Q: The target is a head-tail adaptor protein from Sphingomonas, possibly just one domain of it, and the binder is an antibody Fv.

Target sequence: MSGAGLAGLLRERVTVSRGDPVRDAQGGVSAVFAPVGTVWAGCVPDGERRWRIAMRPCDVAVGDRIERVAMQLRVVRVLADPRMPDRITLFAEEEP

Starting design: VH: EVQLVESGGGLVQPGGSLRLSCAASGFTFGDKNMNWVRQAPGKGLEWVGFIRSKEQGGTTEYSTSVKGRFTISRDNSKNTLYLQMNSLRAEDTAVYYCARPELSRGLLFWGQGTLVTVSS VL: DIQMTQSPSSLSASVGDRVTITCRASSSIDDLHWYQQKPGKAPKLLIYDTDKLESGVPSRFSGSGSGTDYTLTISSLQPEDFATYYCQQDHSVVQTFGQGTKLEIK

In silico complex, binder last:
């Protein structure tokens, strides 16, 4: 039953981007993010500038960026609950 | 460059055990989910199972055909994926591949495979 | 488990033909992947997420579908396209492949 219920929740296509630190010529450090792919997700507000994101099992990691239409999020925590092996839950914060 | 190299295949009798290894390089191994897929000679592909990344707890899931007999593990310090196969049967005869997805994009990277033959 | 049934199991075709291979899931899925495999080689991902071409895959390959019914189409067969094709679902935690479609030169 949970599989059919999960499919109904995962209605948004999001882009996952991953970055490495890059040092510029002045010695400043920034992250350069490149897209690694898209996934189906269910995104729900979880407080001020915070989001909870459900998706099927995949290797999204803390520090990855989730790109939505007109919004970017940074993954701060990933939960793979063994009682629900058909999904993972991301906790993410809005970025400027 | 991502590389996956399986080893440990060979001939084994029914009821026996065998452990396969998959040496990984070219990526941060502990950050990735890793899969085993097999293919019996002249037959199609069959997913065996996967193991989740270190960050997601390293837990495993299996196909119904191998659950209870096979165990997937990883040693992130050695960049190595393992498949412990117990109670082997003739139908377990196959080429065994390790494979890595990129997100949920299916299995993008594959090793060359290692042959396991189970016969009396 | 979600079973994946491919049609046809084998197909003979000529260079230049348009070929369609179908894959049916036993229950509804969100997305599906297609693989090409040549003898003695590991499978190669062709199409991911139903209709997205993997890097380096020629534009003559396309995918479509939703729910339970999915197709792989080759618009004009080339000699290098003779291979076995597999669909795969990873919608459920237990992933499954179709039984394969062998595409041979006529």
């Amino acid at each position: 039953m949970s599989g059919a219920g999960l499919a109904g929740l995962l209605r948004e296509r999001v882009t996952v981007s991953r970055g490495d630190p890059v040092r510029d010529a002045q010695g400043g450090v920034s992250a350069v993010f490149a897209p690694v792919g898209t996934v189906w997700a269910g995104c729900v507000p979880d407080g001020e500038r915070r989001w909870r994101i459900a998706m099927r099992p995949c290797d999204v990691a803390v520090g990855d960026r989730i790109e939505r239409v007109a919004m970017q999020l940074r993954v701060v925590r990933v939960l793979a609950d063994p009682r629900m092996p058909d999904r993972i839950t991301l906790f993410a914060e809005e970025e400027p | 460059e991502v590389q996956l190299v399986e080893s440990g295949g060979g001939l084994v009798q029914p009821g026996g055990s065998l452990r396969l290894s998959c040496a990984a390089s070219g990526f941060t191994f502990g950050d990735k989910n890793m899969n085993w897929v097999r293919q019996a000679p002249g037959k199609g592909l069959e997913w065996v199972g996967f193991i989740r990344s270190k960050e997601q707890g390293g837990t495993t899931e299996y196909s119904t055909s191998v659950k209870g007999r096979f165990t997937i593990s990883r040693d992130n310090s050695k960049n190595t994926l393992y498949l412990q196969m117990n109670s082997l049967r003739a139908e377990d005869t196959a080429v065994y591949y390790c494979a890595r997805p990129e997100l949920s994009r299916g299995l993008l990277f594959w090793g060359q495979g290692t042959l396991v033959t189970v016969s009396s | 488990d979600i079973q994946m049934t491919q049609s046809p199991s084998s197909l003979s075709a000529s260079v230049g033909d348009r070929v369609t291979i179908t894959c049916r899931a036993s229950s509804s899925i969100d997305d599906l992947h297609w693989y090409q495999q040549k003898p003695g080689k590991a499978p190669k991902l062709l199409i991911y997420d139903t209709d997205k071409l993997e890097s380096g895959v020629p534009s003559r390959f396309s995918g479509s579908g939703s729910g339970t019914d999915y197709t792989l189409t080759i618009s004009s067969l080339q000699p290098e396209d003779f291979a076995t094709y597999y669909c795969q679902q990873d919608h459920s935690v237990v992933q499954t492949f179709g039984q394969g479609t062998k595409l041979e030169i006529k």

Where does the antibody sit?

A: Its modelled site includes the target's strand residues Val16, Val36, Trp40, Val78 and Ala80, the loop from Arg56 to Val60, and nearby Pro85 and Asp86. Target Arg13 and Arg18 add positive charge. All structures and binding outcomes here are computed, with no experiment behind them. HC and LC mark the antibody's heavy and light chains, each numbered sequentially.

Q: What happens with HC glutamate 55 to leucine plus HC leucine 103 to histidine?

A: Glu55, in CDR-H2, rests against target Ala61 and Val62 and hydrogen-bonds to the Val62 backbone. Leu103, in CDR-H3, contacts target Val16, Val36, Gly37 and Val39, while its backbone bonds to Asp59. The mutant is predicted to bind far more weakly and cannot be placed reliably. Polar histidine may suit those valines poorly, though either substitution could be responsible.

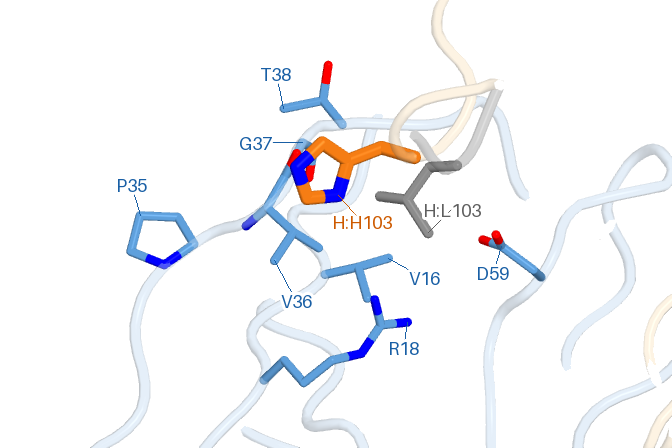
HC leucine 103 to histidine near target Val16, Val36 and Asp59, with the old side chain gray, the new one orange and target residues blue. The close-ups each come from a single predicted structure, whose polar contacts are dashed; the discussion ignores those that don't recur across predictions.

Q: And HC asparagine 33 to tryptophan with LC aspartate 30 to alanine?

A: Asn33, in CDR-H1, lies against target Asp59. Asp30, in CDR-L1, contacts target Trp40 and forms a salt bridge with Arg56. The modelled interaction gets much weaker, leaving no trustworthy arrangement to inspect. Alanine cannot keep the salt bridge and tryptophan may be too bulky, but their effects are not separated.

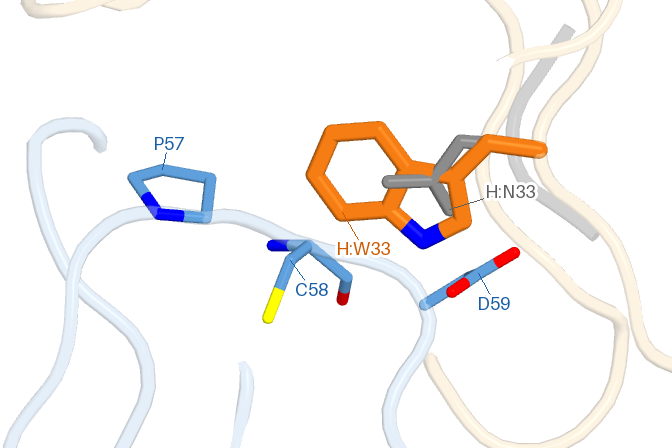
HC asparagine 33 to tryptophan beside target Pro57, Cys58 and Asp59.

Q: What about HC glutamine 56 to asparagine with LC aspartate 31 to glutamate?

A: Gln56, in CDR-H2, hydrogen-bonds to the target backbone at Cys58 and Val60 and touches Val78 and Ala80. LC Asp31 pairs with target Arg13 and bonds to Trp40. The combination is predicted to be strongly deleterious, and its position is uncertain. Both substitutions preserve the chemical group, which suggests that reach matters at one or both positions.

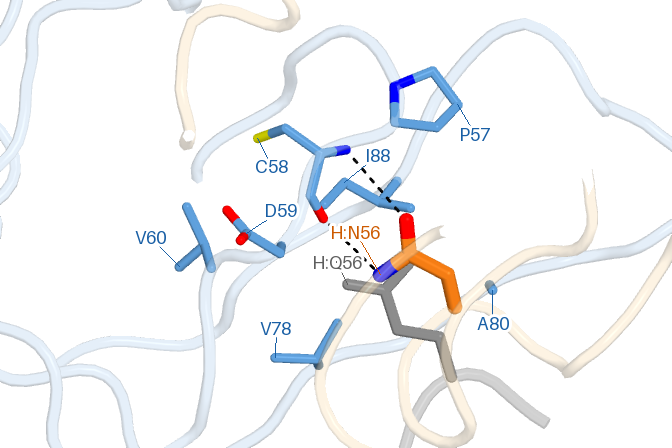
HC glutamine 56 to asparagine among target Cys58, Val60, Val78 and Ala80.

Q: How does HC glutamine 56 to isoleucine fare with LC aspartate 30 to tryptophan?

A: These replace the amide that bonds to target Cys58 and Val60 and the acid paired with target Arg56. Predicted binding is far weaker, with no dependable pose. Neither new side chain can reproduce those polar interactions, so either loss could explain it.

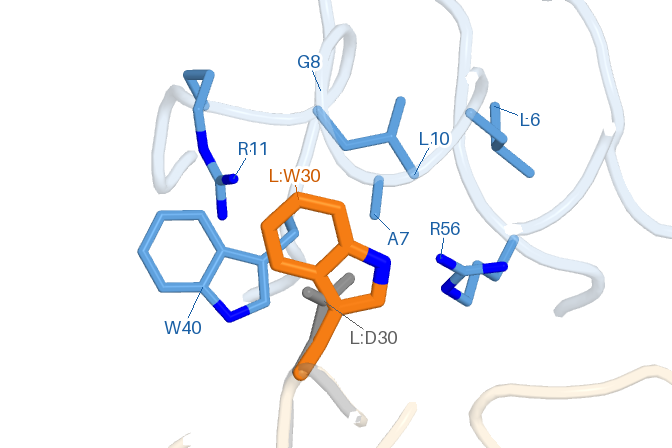
LC aspartate 30 to tryptophan near target Ala7, Trp40 and Arg56.

Q: What does HC serine 104 to phenylalanine do alone?

A: Ser104, in CDR-H3, only grazes target Thr38, Val39 and Cys58. The modelled interaction gets weaker. The ring reaches target Val16, Val39, Met55 and Cys58, but HC Leu103 loses its packing against Gly37 and Val39, and LC His91 loses a hydrogen bond to target Arg56. The added bulk seems to disturb more than it contributes.

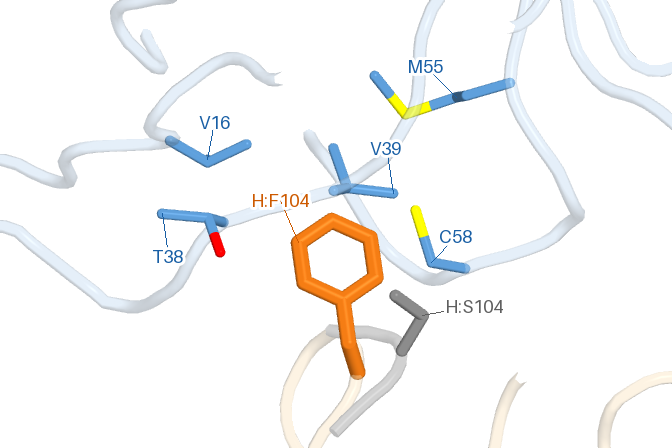
HC serine 104 to phenylalanine with target Val16, Val39, Met55 and Cys58.

Q: And HC aspartate 31 to serine with HC leucine 103 to isoleucine?

A: HC Asp31 just brushes target Asp59, and Leu103 occupies the valine patch. This mutant is predicted to bind more tightly and replaces the starting design as the current lead. Ile103 contacts target Val16, Val36 and Val60, Ser31 stays peripheral, and LC Asp31 loses its salt bridge to target Arg13. Isoleucine's branching may fit better, or removing an acid near target Asp59 may ease repulsion.

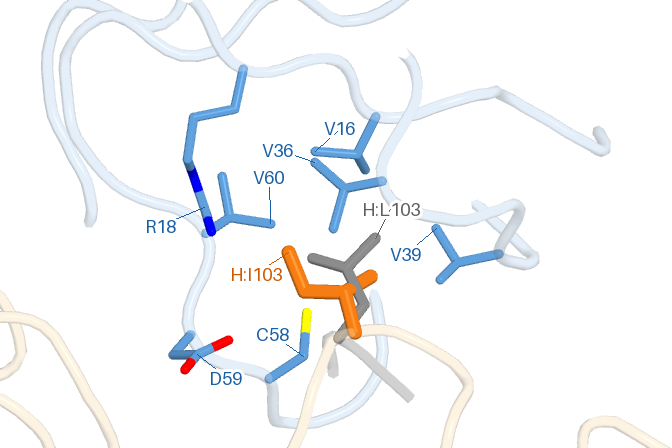
HC leucine 103 to isoleucine among target Val16, Val36, Val39 and Val60.

Q: What about HC proline 101 to alanine?

A: Pro101, in CDR-H3, has only marginal contact with target Asp59. The substitution is predicted to be deleterious. Alanine is equally marginal, but neighbouring HC Glu102 loses its salt bridge with target Arg18. Proline's rigid ring probably helps shape the loop.

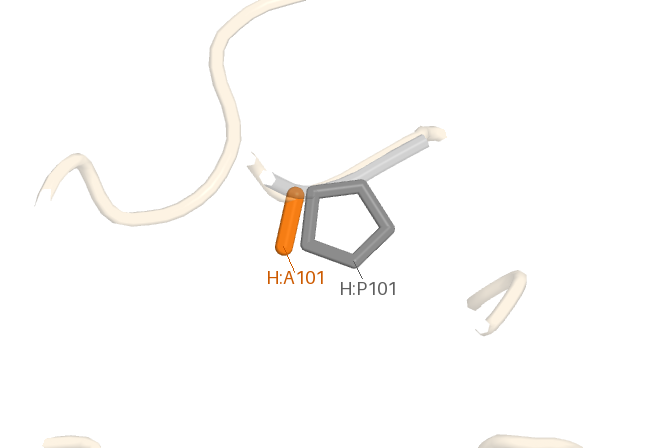
HC proline 101 to alanine, with no target residue near enough to show.

Q: How about HC arginine 52 to tyrosine with HC glutamate 55 to aspartate?

A: Arg52, in CDR-H2, hydrogen-bonds to the backbone of target Pro85, and Glu55 to that of Val62. Modelled binding weakens sharply, and no reliable complex emerges. A rigid ring and a shorter acid may each miss their backbone partner.

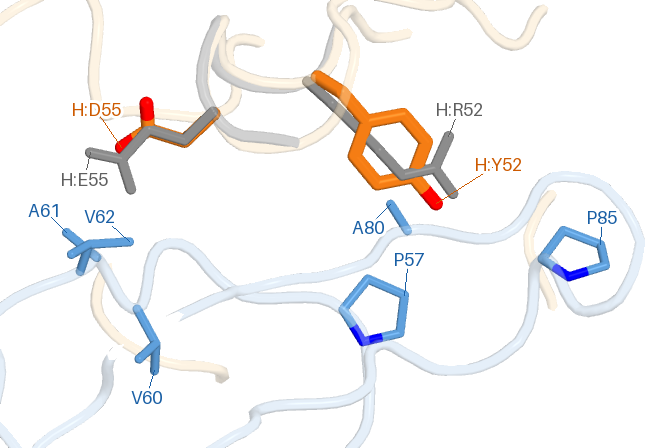
HC arginine 52 to tyrosine and glutamate 55 to aspartate near target Ala61, Val62 and Pro85.

Q: What comes of HC asparagine 33 to phenylalanine?

A: In the current lead, Asn33 scarcely reaches target Cys58 and Asp59. The modelled interaction gets much stronger, and the substitution is carried forward. Phe33 lies against target Pro57, Cys58 and Asp59, while HC Ile103 gains contact with Cys58. The flat ring probably covers loop surface that asparagine leaves open. The earlier tryptophan is larger and comes with a second substitution, so it does not rule out rings here.

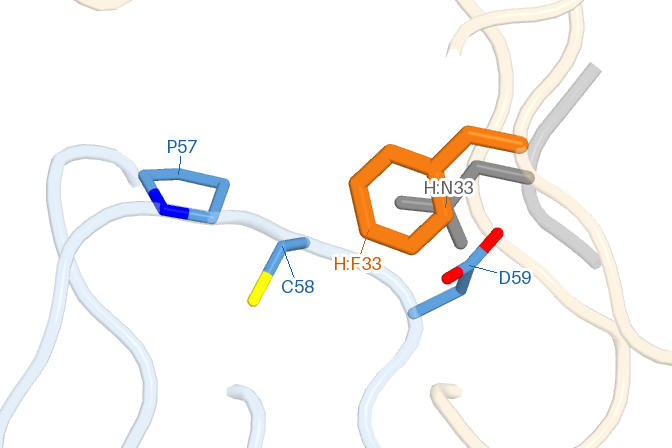
HC asparagine 33 to phenylalanine beside target Pro57, Cys58 and Asp59.

Q: And HC glutamine 56 to leucine with LC histidine 91 to threonine?

A: Gln56 still bonds to target Cys58 and Val60. His91, in CDR-L3, leans on target Arg56 and bonds to it through its own backbone. The mutant is predicted to bind more weakly. Thr91 keeps both contacts. Leu56 touches target Val78, Leu79, Ala80 and Ile88 without the hydrogen bonds, and HC Ile103 loses packing against target Val16 and Cys58. Nonpolar contact may not repay the lost bonds, although threonine could contribute.

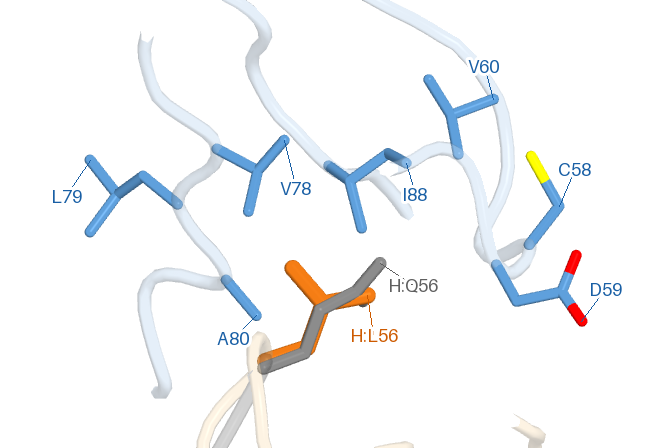
HC glutamine 56 to leucine among target Cys58, Val60, Val78 and Ile88.

Q: What about HC serine 31 to glutamate with HC arginine 52 to methionine?

A: Ser31 skims target Asp59, while Arg52 holds the Pro85 backbone. Together the substitutions are predicted to be deleterious. Met52 trades that bond for packing against target Pro57 and Ala80, and HC Gln56 shifts contact from Ala80 to Ile88. The missing bond may be the cause, or the acid that Glu31 returns near target Asp59.

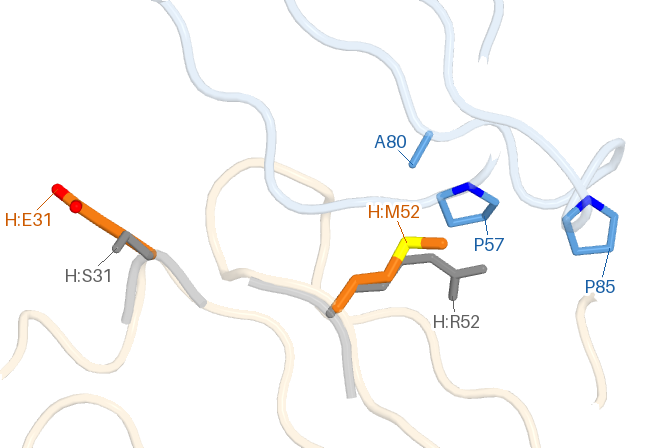
HC arginine 52 to methionine and serine 31 to glutamate, with target Pro57, Ala80 and Pro85.

Q: How does LC aspartate 90 to serine fare?

A: Asp90, in CDR-L3, has no consistent target contact. The substitution is predicted to be neutral and is not kept. Serine only grazes target Arg56, probably too lightly to matter.

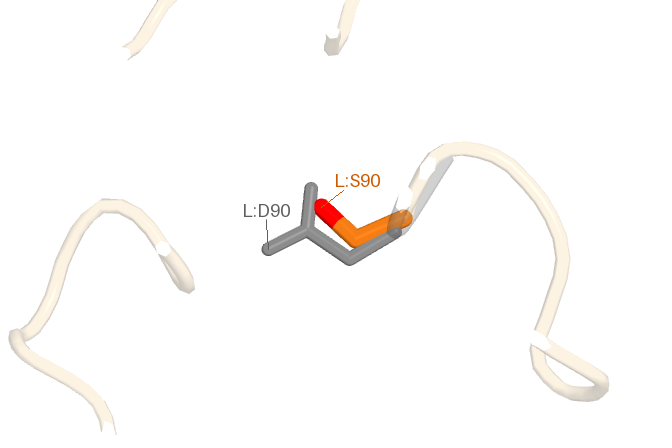
LC aspartate 90 to serine, with no target residue near enough to show.

Q: And HC glutamate 55 to serine with HC serine 104 to glycine?

A: By now Glu55 only brushes target Ala61 and Val62, and Ser104 skims Gly37, Thr38 and Val39. The mutant is predicted to bind more tightly and becomes the current lead. Ser55 has no lasting contact, and Gly104 hardly meets target Thr38 and Val39. The contacts do not explain the gain, though glycine might let CDR-H3 settle more easily.

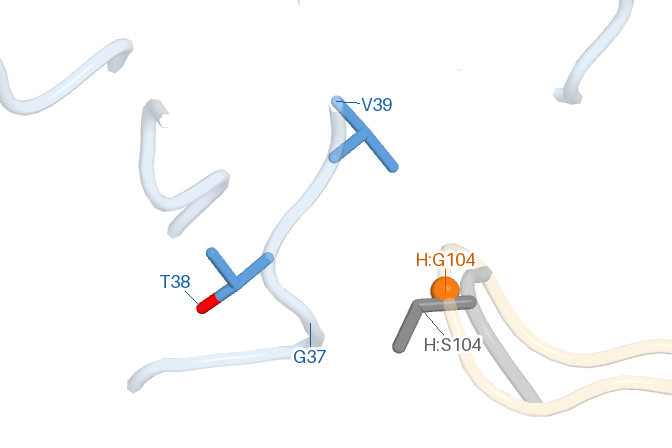
HC serine 104 to glycine beside target Gly37, Thr38 and Val39.

Q: What happens with HC phenylalanine 33 to tyrosine plus LC valine 93 to tyrosine?

A: Phe33 covers target Pro57 to Asp59, its backbone bonding to Asp59. Val93, in CDR-L3, touches target Asp86. Predicted binding is about unchanged, so the current lead stays. Tyr33 keeps those contacts and adds a hydrogen bond to the target's Cys58 backbone, while Tyr93 reaches Pro85 as well as Asp86. The extra contacts may merely offset the cost of taking hydroxyl groups out of water.

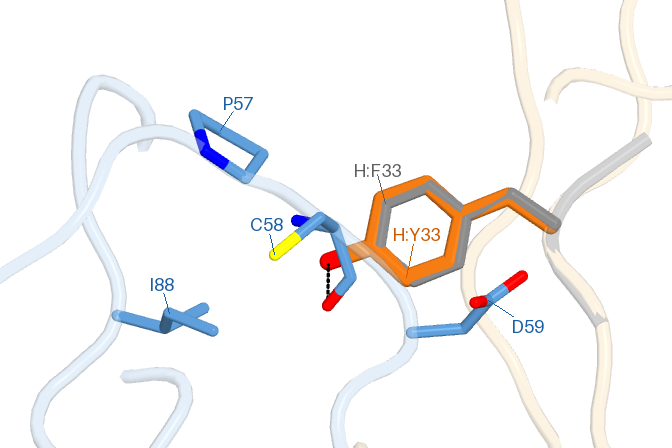
HC phenylalanine 33 to tyrosine near target Pro57, Cys58, Asp59 and Ile88.

Q: How about HC lysine 32 to glutamate with HC phenylalanine 33 to lysine?

A: Lys32 sits near the like charge of target Arg18, and Phe33 covers the Pro57 loop. The modelled interaction gets far weaker, with no credible placement. Losing the ring plausibly outweighs any relief of repulsion, but the charge reversal is not assessed alone.

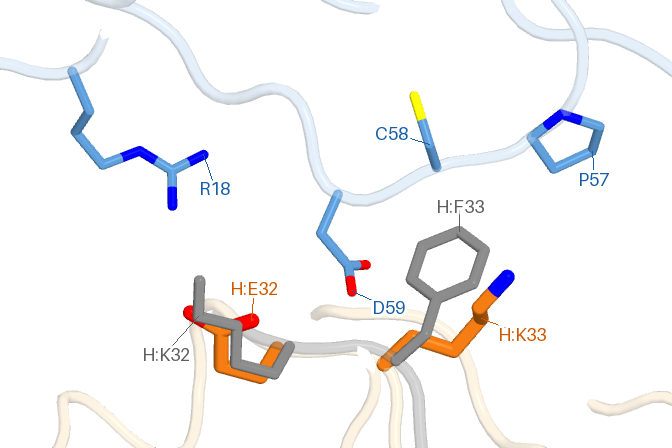
HC lysine 32 to glutamate and phenylalanine 33 to lysine near target Arg18, Pro57, Cys58 and Asp59.

Q: And LC serine 28 to lysine with LC aspartate 90 to arginine?

A: Ser28, in CDR-L1, makes no regular contact, and Asp90 now just reaches target Arg56. The pair is predicted to be neutral and is not retained. Lys28 stays clear of the target and Arg90 remains marginal, suggesting that both positions tolerate changes in charge.

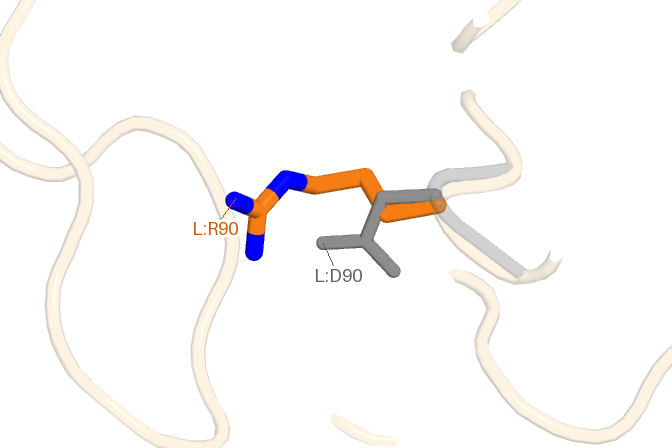
LC aspartate 90 to arginine, with no target residue near enough to show.

Q: What does HC arginine 52 to leucine do?

A: Arg52 supplies the hydrogen bond to the backbone of target Pro85. This mutant is predicted to bind much more weakly. Leu52 scarcely reaches target Ala80, and HC Gln56 loses its packing there, although HC Lys32 gains contact with target Asp59. As a lone substitution, it suggests that arginine's length and hydrogen bonding matter, consistent with the tyrosine and methionine mutants.

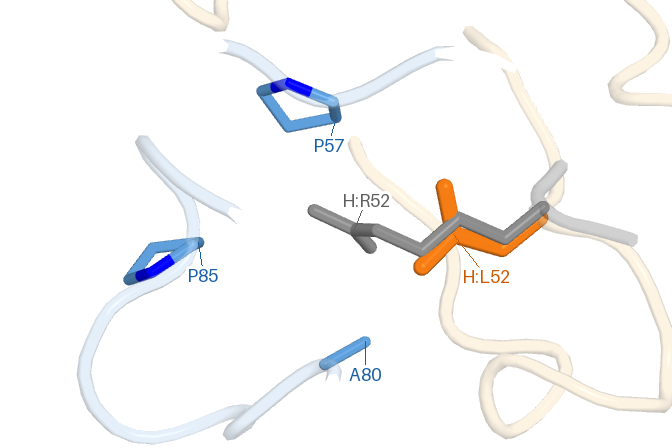
HC arginine 52 to leucine near target Pro57, Ala80 and Pro85.

Q: Which design comes out best overall?

A: It carries five HC substitutions: aspartate 31 to serine, asparagine 33 to phenylalanine, glutamate 55 to serine, leucine 103 to isoleucine and serine 104 to glycine. It is predicted to bind far more tightly than the starting design, with a confidently modelled interface.

Its sequence: VH: EVQLVESGGGLVQPGGSLRLSCAASGFTFGSKFMNWVRQAPGKGLEWVGFIRSKSQGGTTEYSTSVKGRFTISRDNSKNTLYLQMNSLRAEDTAVYYCARPEIGRGLLFWGQGTLVTVSS VL: DIQMTQSPSSLSASVGDRVTITCRASSSIDDLHWYQQKPGKAPKLLIYDTDKLESGVPSRFSGSGSGTDYTLTISSLQPEDFATYYCQQDHSVVQTFGQGTKLEIK

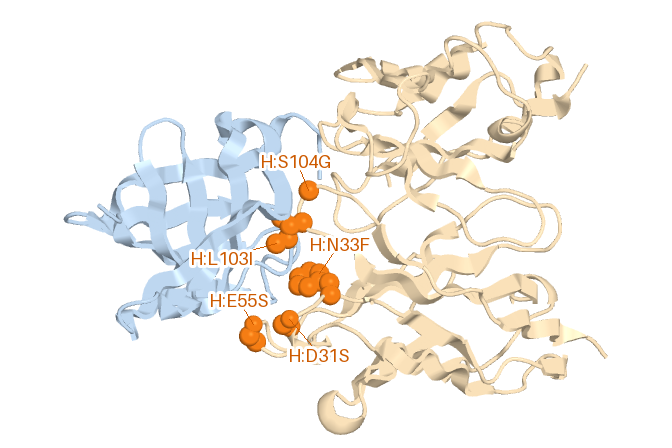
The whole final complex, with the target pale blue, the binder pale orange and side chains that differ from the start as orange spheres.

Q: What does this target want from a binder?

A: The predictions favor a close fit around the target's Arg56 to Val60 loop. That means phenylalanine or tyrosine at HC 33 over target Pro57 to Asp59, and a branched nonpolar residue at HC 103 against target Val16, Val36 and Val60. They also favor long polar side chains that reach the target backbone, namely HC Arg52 and probably HC Gln56, along with proline at HC 101 and a small residue at HC 104. LC Asp30 and LC His91 hold target Arg56 and seem worth keeping, though the evidence for them, as for HC 56 and 103, comes only from paired substitutions.

The predictions argue against bulk at HC 104, against exchanging those hydrogen bonds for nonpolar contact and, less certainly, against polar or charged replacements for HC Ile103 or the ring at HC 33. The peripheral substitutions at LC 28 and 90 offer no predicted gain.